# An antibody Fv against the helical face of LuxU

The site on LuxU, a phosphorelay protein from Vibrionales, posed a mixed chemical problem. Its helices presented hydrophobic side chains and small serines beside both acidic and basic residues, so a binder had to cover greasy surface while accommodating polar groups that would lose their water.

Target sequence: MEIINQKQVDRLAAEIGKENVPVLLEIFLNELAGYESTLLSLEGQEQHAYLTEVSHALKSSAASFGADALCNYSILLDKNAKLGEQLSAPSCKKEMLDLLKKTHAIYQNLFSQ

Starting Fv: VH: QVQLQESGPGLVKPSETLSLTCTVSGFPVSSLHQHWVRQAPGKGLEWLGVIEVDGDTDYNTPFTSRLTISVDTSKNQFSLKLSSVTAADTAVYYCARESINFFDHWGQGTLVTVSS VL: EIVLTQSPDFQSVTPKEKVTITCRASQSVGSLLHWYQQKPDQSPKLLIKHATYLASGIPSRFSGSGSGTDFTLTINSLEAEDAATYYCQQMYSWPLTFGQGTKLEIK

Modelled complex:
Amino acid sequence: MEIINQKQVDRLAAEIGKENVPVLLEIFLNELAGYESTLLSLEGQEQHAYLTEVSHALKSSAASFGADALCNYSILLDKNAKLGEQLSAPSCKKEMLDLLKKTHAIYQNLFSQ
Amino acid sequence: QVQLQESGPGLVKPSETLSLTCTVSGFPVSSLHQHWVRQAPGKGLEWLGVIEVDGDTDYNTPFTSRLTISVDTSKNQFSLKLSSVTAADTAVYYCARESINFFDHWGQGTLVTVSS
Amino acid sequence: EIVLTQSPDFQSVTPKEKVTITCRASQSVGSLLHWYQQKPDQSPKLLIKHATYLASGIPSRFSGSGSGTDFTLTINSLEAEDAATYYCQQMYSWPLTFGQGTKLEIK
């Protein structure tokens, strides 16, 4: 799974203008960093509750920015939570943290160009 | 250019089904969440529901038994059906696109009157 | 369901005055609180996104502040064209909700 969808990134830039992209990306990057920071300290039921909220919210924001790997994992977690699955496993946390880090790094590099 | 445009009958009889279509252009309809919002005459804005990028739907609580939102990717459209309407369903209906967790584009709105 | 309560419901305002509209959420919405302007017979128009960020094309006299439960929209020197109804809206959780609206009129 590609981390980003360059077509969607290019479409967003065309719709809003290249000069406005940094502001919107800053909002997205702050969102990702906030989720990562909070998730690191959580386990068990608190982790489940937070991942449920985060996965639901990320479906929209990750789609908007073309963050396909993050979006697809968020869709999976959201569906599983709706089916009653507990998102409290350490592997769930670890995979989300990995995707948050990778997505953040790629989008941060887009600003440096 | 991104556009959303509502279409459908402006008059619906009580107990029948209100059916509206939003035609989108400038982006693929399934690439972002799409919403329906309404506003009764002289009243505030009321969120009806969403169809998400994965095809899942969420409806506002009063509408869960009467509302269906669907998407037709081949026509680049999404639709609203609201069954068993009454005069209380008279409103201007808007379609809206969600981007980055806000509504960045709205349709012009279409008035639907529920009357005998 | 997150209830958004705006204050005031209505205000008659002299041009060039500073106007403050508040929105209080019944529980935290983080920064996922947006402001829309709606003029008669028009669709809502985005003013402020994510509590504090000005939408594209919106004059700098508009600003937003707050997070969590308490949010403020400020118009810093009202102009005649700002006569409208203003809505806050949360996108933190389903169902999405709007405030009841604040109508501004020019004296």

Every structure, and every verdict on whether binding rose, fell or held, was computed rather than measured. Numbering is sequential along each chain. Binder residues are labelled heavy or light, and all others belong to the target.

## The heavy-chain loops

The first mutant, bearing heavy D58→S and heavy R97→G, was predicted to engage the target less tightly than the starting Fv, which remained the working design. Heavy D58 in CDR-H2 had only grazed target H56 and K82, whereas heavy R97 in CDR-H3 had formed a salt bridge with target E15. The mutant could not be placed reliably, and this pairing alone could not apportion the blame.

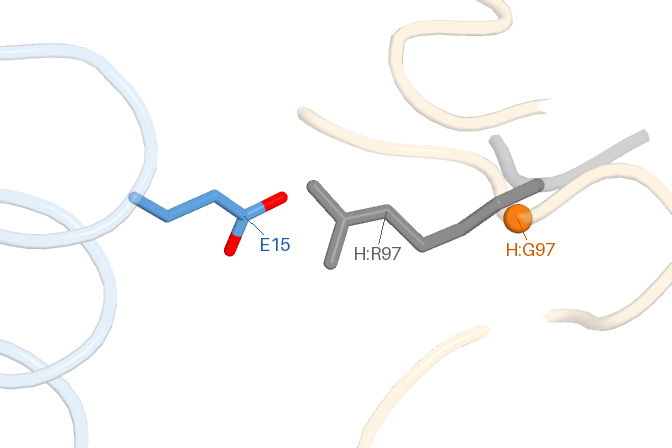
Heavy R97→G beside target E15, with the old side chain in gray, the new in orange and target residues in blue. These views use one predicted model apiece and draw its polar contacts as dashes; the text goes by what most predictions agree on, which may be fewer bonds.

The heavy H33→E mutant showed reduced predicted binding. This CDR-H1 histidine had rested against target K59 and S60. A glutamate might have paired with the lysine, but no dependable structure emerged. Plausibly, another acid close to those of CDR-H2 was a poor trade for the ring's packing.

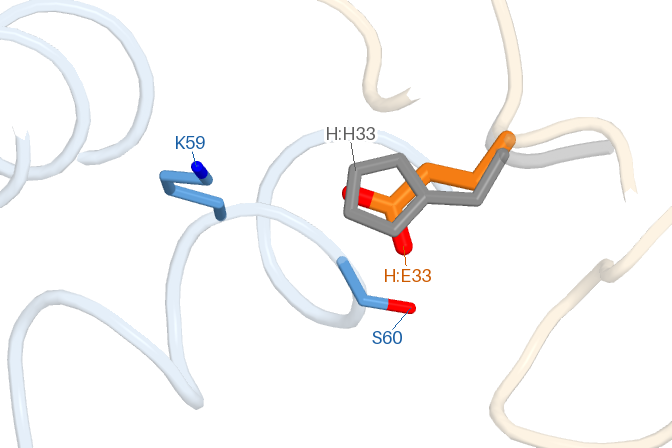
Heavy H33→E with target K59 and S60.

With heavy R97→P, computed affinity worsened. Proline could not replace the salt bridge to target E15, and it may also have strained the base of CDR-H3, although the binding geometry was too uncertain to tell.

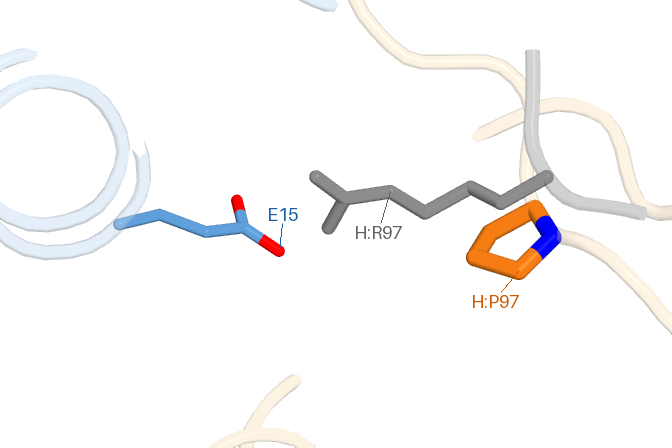
Heavy R97→P with target E15.

Built into the working design, heavy I100→L roughly preserved predicted binding and was not adopted. The CDR-H3 isoleucine had lain against target L24 and F65. Leucine kept F65 and the backbone hydrogen bond to target S64, while trading L24 for packing with L12, I16 and S64, apparently an even exchange.

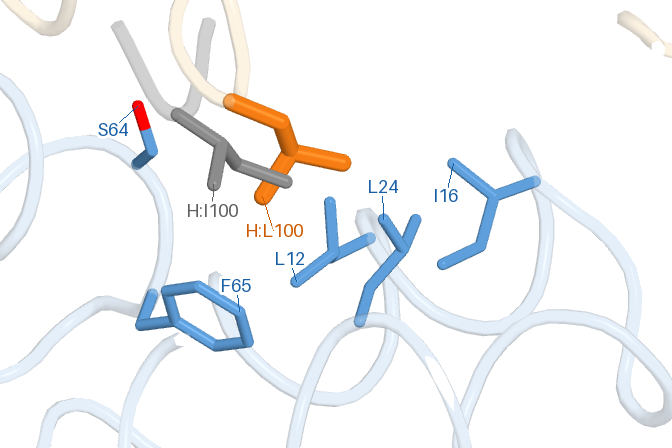
Heavy I100→L among target L12, I16, L24, S64 and F65.

The binder bearing heavy V53→E was predicted to hold the target less tightly than the working design. The CDR-H2 valine had touched target A63. No trustworthy pose was obtained for glutamate, but putting a charge against that small nonpolar side chain was probably costly.

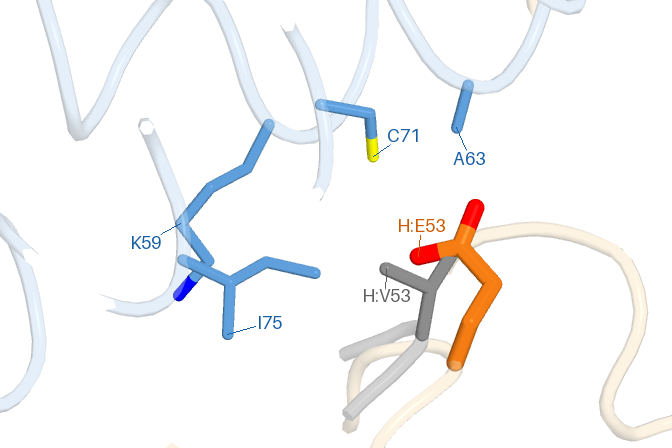
Heavy V53→E with target K59, A63, C71 and I75.

The single mutant heavy R97→G showed reduced binding in the model, with its placement unresolved. Removing the arginine was therefore harmful even without the heavy D58 swap. Since glycine and proline both fared worse, loss of the bridge to target E15 was the simplest shared explanation.

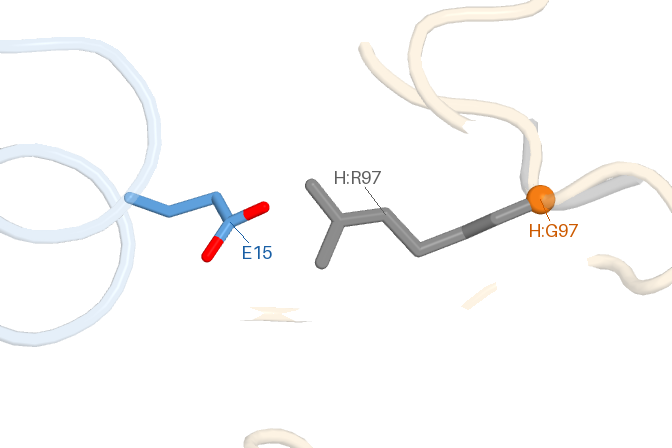
Heavy R97→G with target E15.

## CDR-L3 and CDR-H3 along the serine-bearing helix

For light W94→Y, computed affinity improved, and the swap entered the working design. The CDR-L3 tryptophan had packed against target H56 and hydrogen-bonded to it, whereas tyrosine only brushed it. The contacts did not explain the gain.

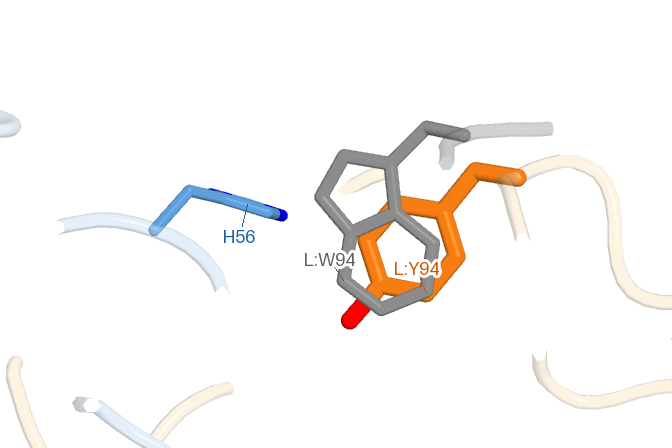
Light W94→Y with target H56.

Added to that design, heavy I100→M tightened predicted binding and was kept. Where isoleucine had met target L24 and F65, methionine reached I27, F28, S61, S64 and F65. Nearby, heavy L32 gained contact with target A63, heavy S99 hydrogen-bonded to target S64, and heavy N101 made a backbone hydrogen bond to target S60. The flexible, unbranched side chain probably fitted farther between the helices and let the loop settle.

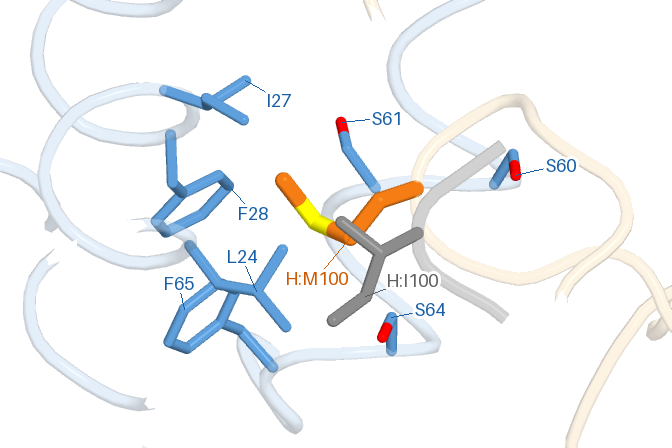
Heavy I100→M among target L24, I27, F28, S61, S64 and F65.

The binder bearing heavy E98→Y was predicted to engage the target far less tightly than the working design. This CDR-H3 glutamate had hydrogen-bonded to target S60. The mutant yielded no credible complex, so crowding by the ring and loss of that bond remained only likely causes.

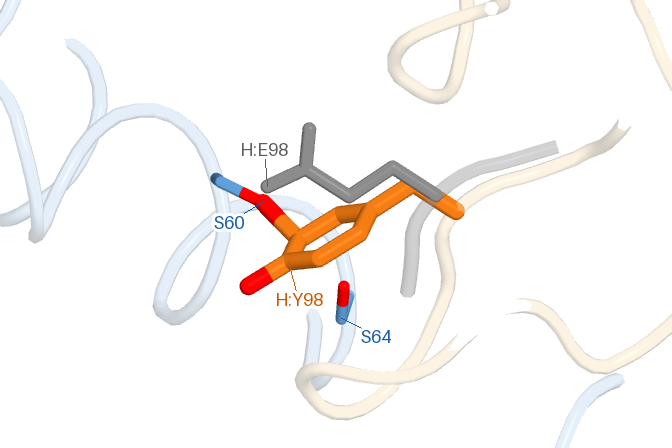
Heavy E98→Y with target S60 and S64.

## The surface around target I27

The light Y53→K mutant showed reduced predicted binding. The CDR-L2 tyrosine had covered target V23 and I27. Lysine retained I27 and formed a salt bridge with target E26, but left V23. The new charge pair seemingly did not repay the loss of the broad ring.

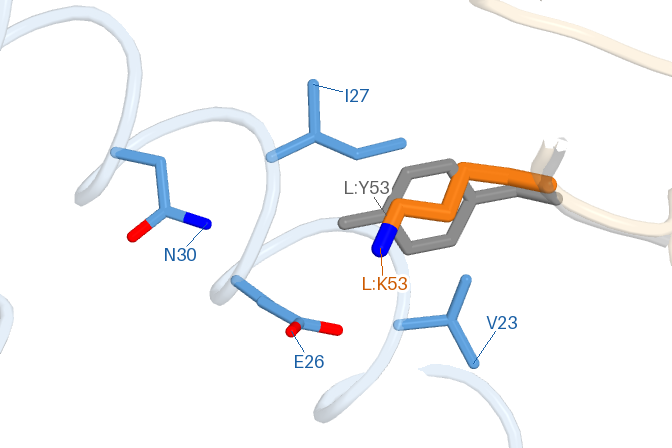
Light Y53→K with target V23, E26, I27 and N30.

With heavy M100→L, modelled affinity worsened. Leucine contacted target L12, I16 and L24 in place of I27, F28 and S61. The hydrogen bond from heavy S99 to target S64 disappeared, as did the backbone bond between heavy N101 and target S60 and the contact of heavy F102 with target L24. Together with leucine's earlier tie with isoleucine, this suggested that shape mattered beyond hydrophobicity.

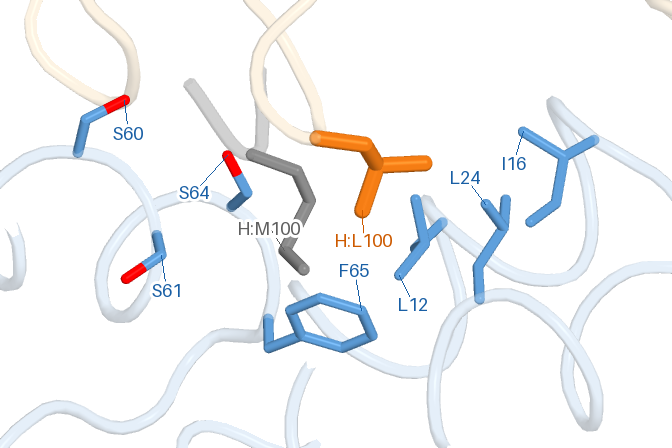
Heavy M100→L among target L12, I16, L24, S61, S64 and F65.

Introduced into the working design, light Y53→I loosened predicted binding. Isoleucine held target V23 but lost I27. Heavy M100 also left I27 and picked up target L12 and I16, while heavy S99 lost its bond to target S64 and heavy V2 its contact with target E15. Neither replacement for the tyrosine spanned both V23 and I27, which may be why it remained preferable.

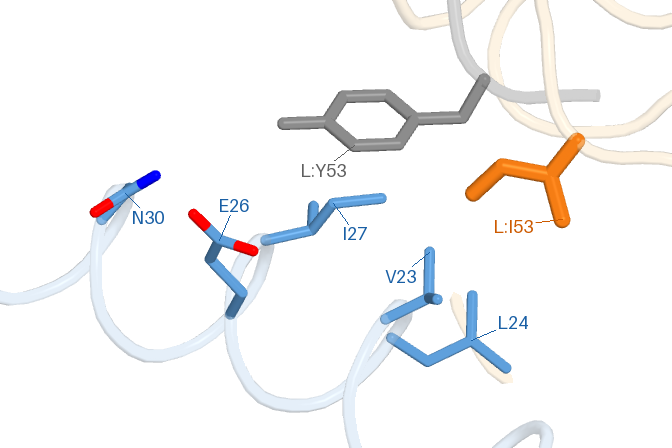
Light Y53→I with target V23, L24, E26, I27 and N30.

## The light-chain rim

The binder bearing light G30→R was predicted to engage the target far more tightly, and it became the working design. The CDR-L1 glycine had made no consistent contact, whereas arginine formed a salt bridge with target E53. Light K49 also gained target I27, and heavy H33 lost target S60. Either the new charge or a steadier loop without glycine could have accounted for this result.

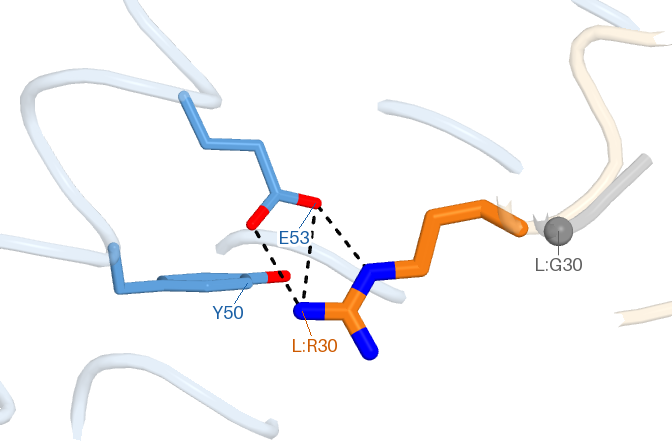
Light G30→R with target Y50 and E53.

The light S56→Y mutant showed improved predicted binding and was carried forward. Serine in CDR-L2 had scarcely reached target N20, while tyrosine lay against it. The larger side chain presumably closed a gap at the edge of the interface.

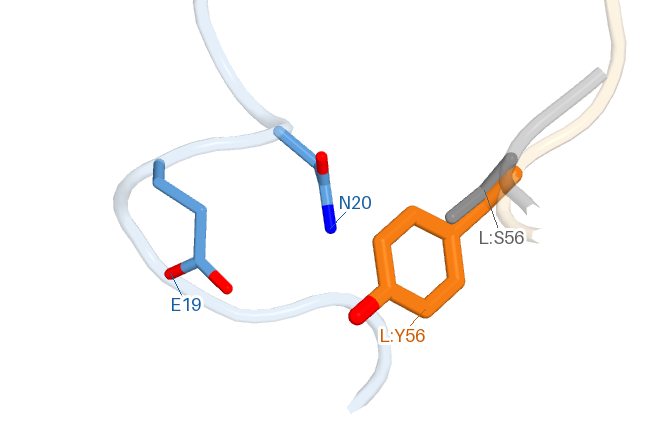
Light S56→Y with target E19 and N20.

## CDR-H2 and the flanks of the CDR-H3 tip

With heavy D56→S and heavy F102→I together, computed affinity worsened sharply. The CDR-H2 aspartate had formed a salt bridge with target K82, and the CDR-H3 phenylalanine had leaned on target L24. Neither replacement kept a steady contact, and heavy E52 also lost a bridge to K82. Both electrostatics and packing probably suffered, but their shares could not be separated.

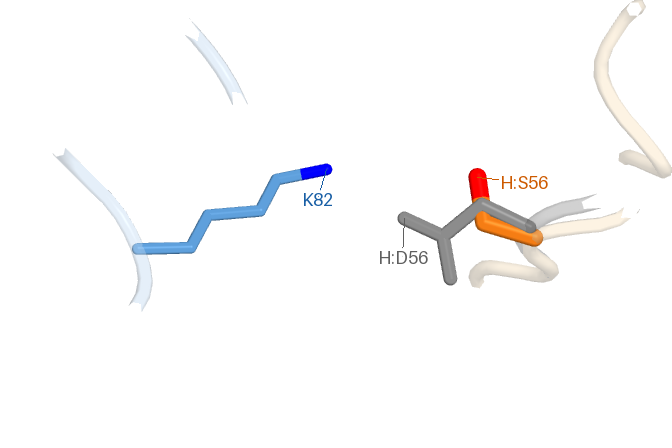
Heavy D56→S with target K82.

Engineered in together, heavy S99→L and heavy N101→R tightened predicted binding, and both were kept. Leucine exchanged serine's hydrogen bond to target S64 for packing against L12, L24 and S64. Arginine stayed against target A57 and hydrogen-bonded to Y35, giving up asparagine's bonds to A57 and S60. Among the surrounding shifts, heavy H33 regained target S60, and heavy E52 traded its bridge to target K82 for a hydrogen bond to H56. Added burial and longer reach may both have helped, though neither swap was tested alone.

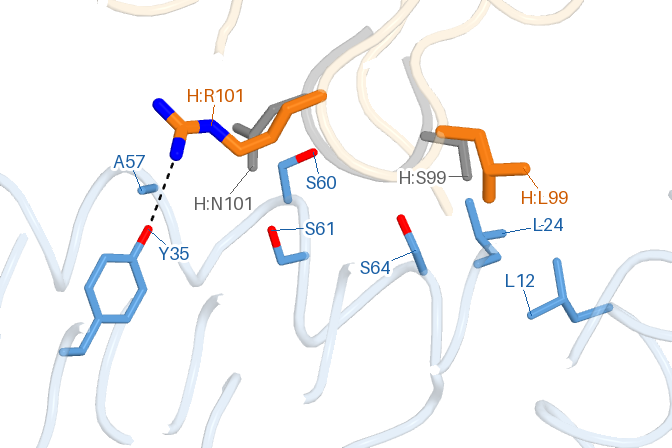
Heavy S99→L and heavy N101→R with target L12, L24, Y35, A57, S60 and S64.

## The outer edges at CDR-H1 and CDR-L1

The binder bearing heavy F27→R was predicted to engage the target about as tightly as the working design, and was not adopted. Phenylalanine had only skimmed target E15. Arginine formed a salt bridge with it and lay against target R11, while heavy P28 lost its own contact with R11. The gains and losses may simply have cancelled.

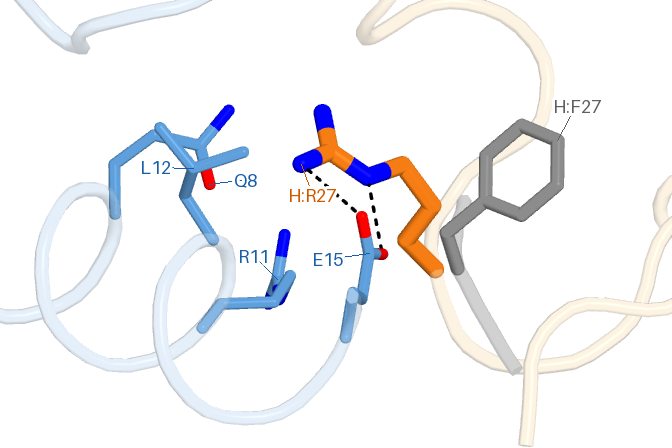
Heavy F27→R with target Q8, R11, L12 and E15.

The light R30→S mutant showed essentially unchanged predicted binding, so arginine stayed. Serine lost the bridge to target E53 and made no stable contact in its place. The large earlier gain therefore probably owed more to replacing glycine, perhaps by restraining CDR-L1, than to the charge pair.

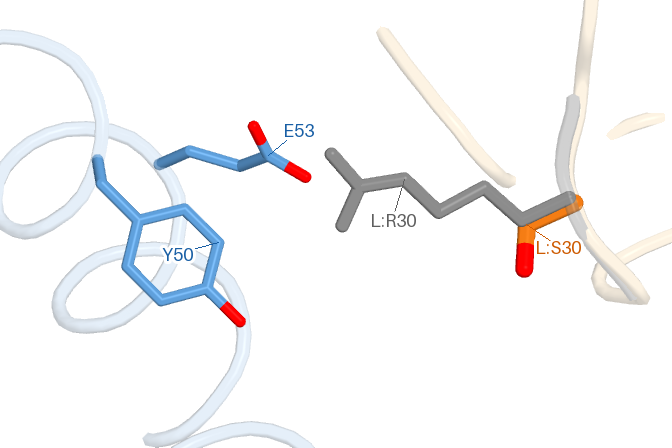
Light R30→S with target Y50 and E53.

## The interface as a whole

The best design carried heavy S99→L, I100→M and N101→R with light G30→R, S56→Y and W94→Y. Its predicted binding was far better than that of the starting Fv, and its interface was modelled with confidence.

Final Fv: VH: QVQLQESGPGLVKPSETLSLTCTVSGFPVSSLHQHWVRQAPGKGLEWLGVIEVDGDTDYNTPFTSRLTISVDTSKNQFSLKLSSVTAADTAVYYCARELMRFFDHWGQGTLVTVSS VL: EIVLTQSPDFQSVTPKEKVTITCRASQSVRSLLHWYQQKPDQSPKLLIKHATYLAYGIPSRFSGSGSGTDFTLTINSLEAEDAATYYCQQMYSYPLTFGQGTKLEIK

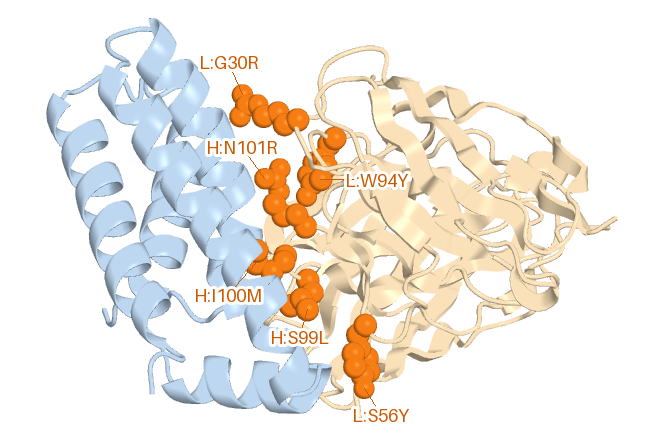
The final complex, with LuxU in pale blue, the Fv in pale orange and side chains that differ from the start as orange spheres.

At the centre, the predictions favored a flexible, unbranched hydrophobe at heavy 100, where methionine reached target I27, F28 and F65, flanked by the combination of heavy L99 and R101. Around it, they favored keeping heavy R97 opposite target E15, heavy E98 at target S60, heavy H33 against target K59 and valine at heavy 53. Heavy D56 and F102 were best retained, on evidence from their joint replacement only.

On the light chain, the predictions favored tyrosine at 53 to span target V23 and I27, at 56 to reach N20, and at 94 beside H56. Light 30 did about equally well with arginine or serine, and poorly with glycine. The changes to avoid were glutamate at heavy 33 or 53, a bulky ring at heavy 98, branched side chains at heavy 100, and giving up aromatic packing for a peripheral salt bridge.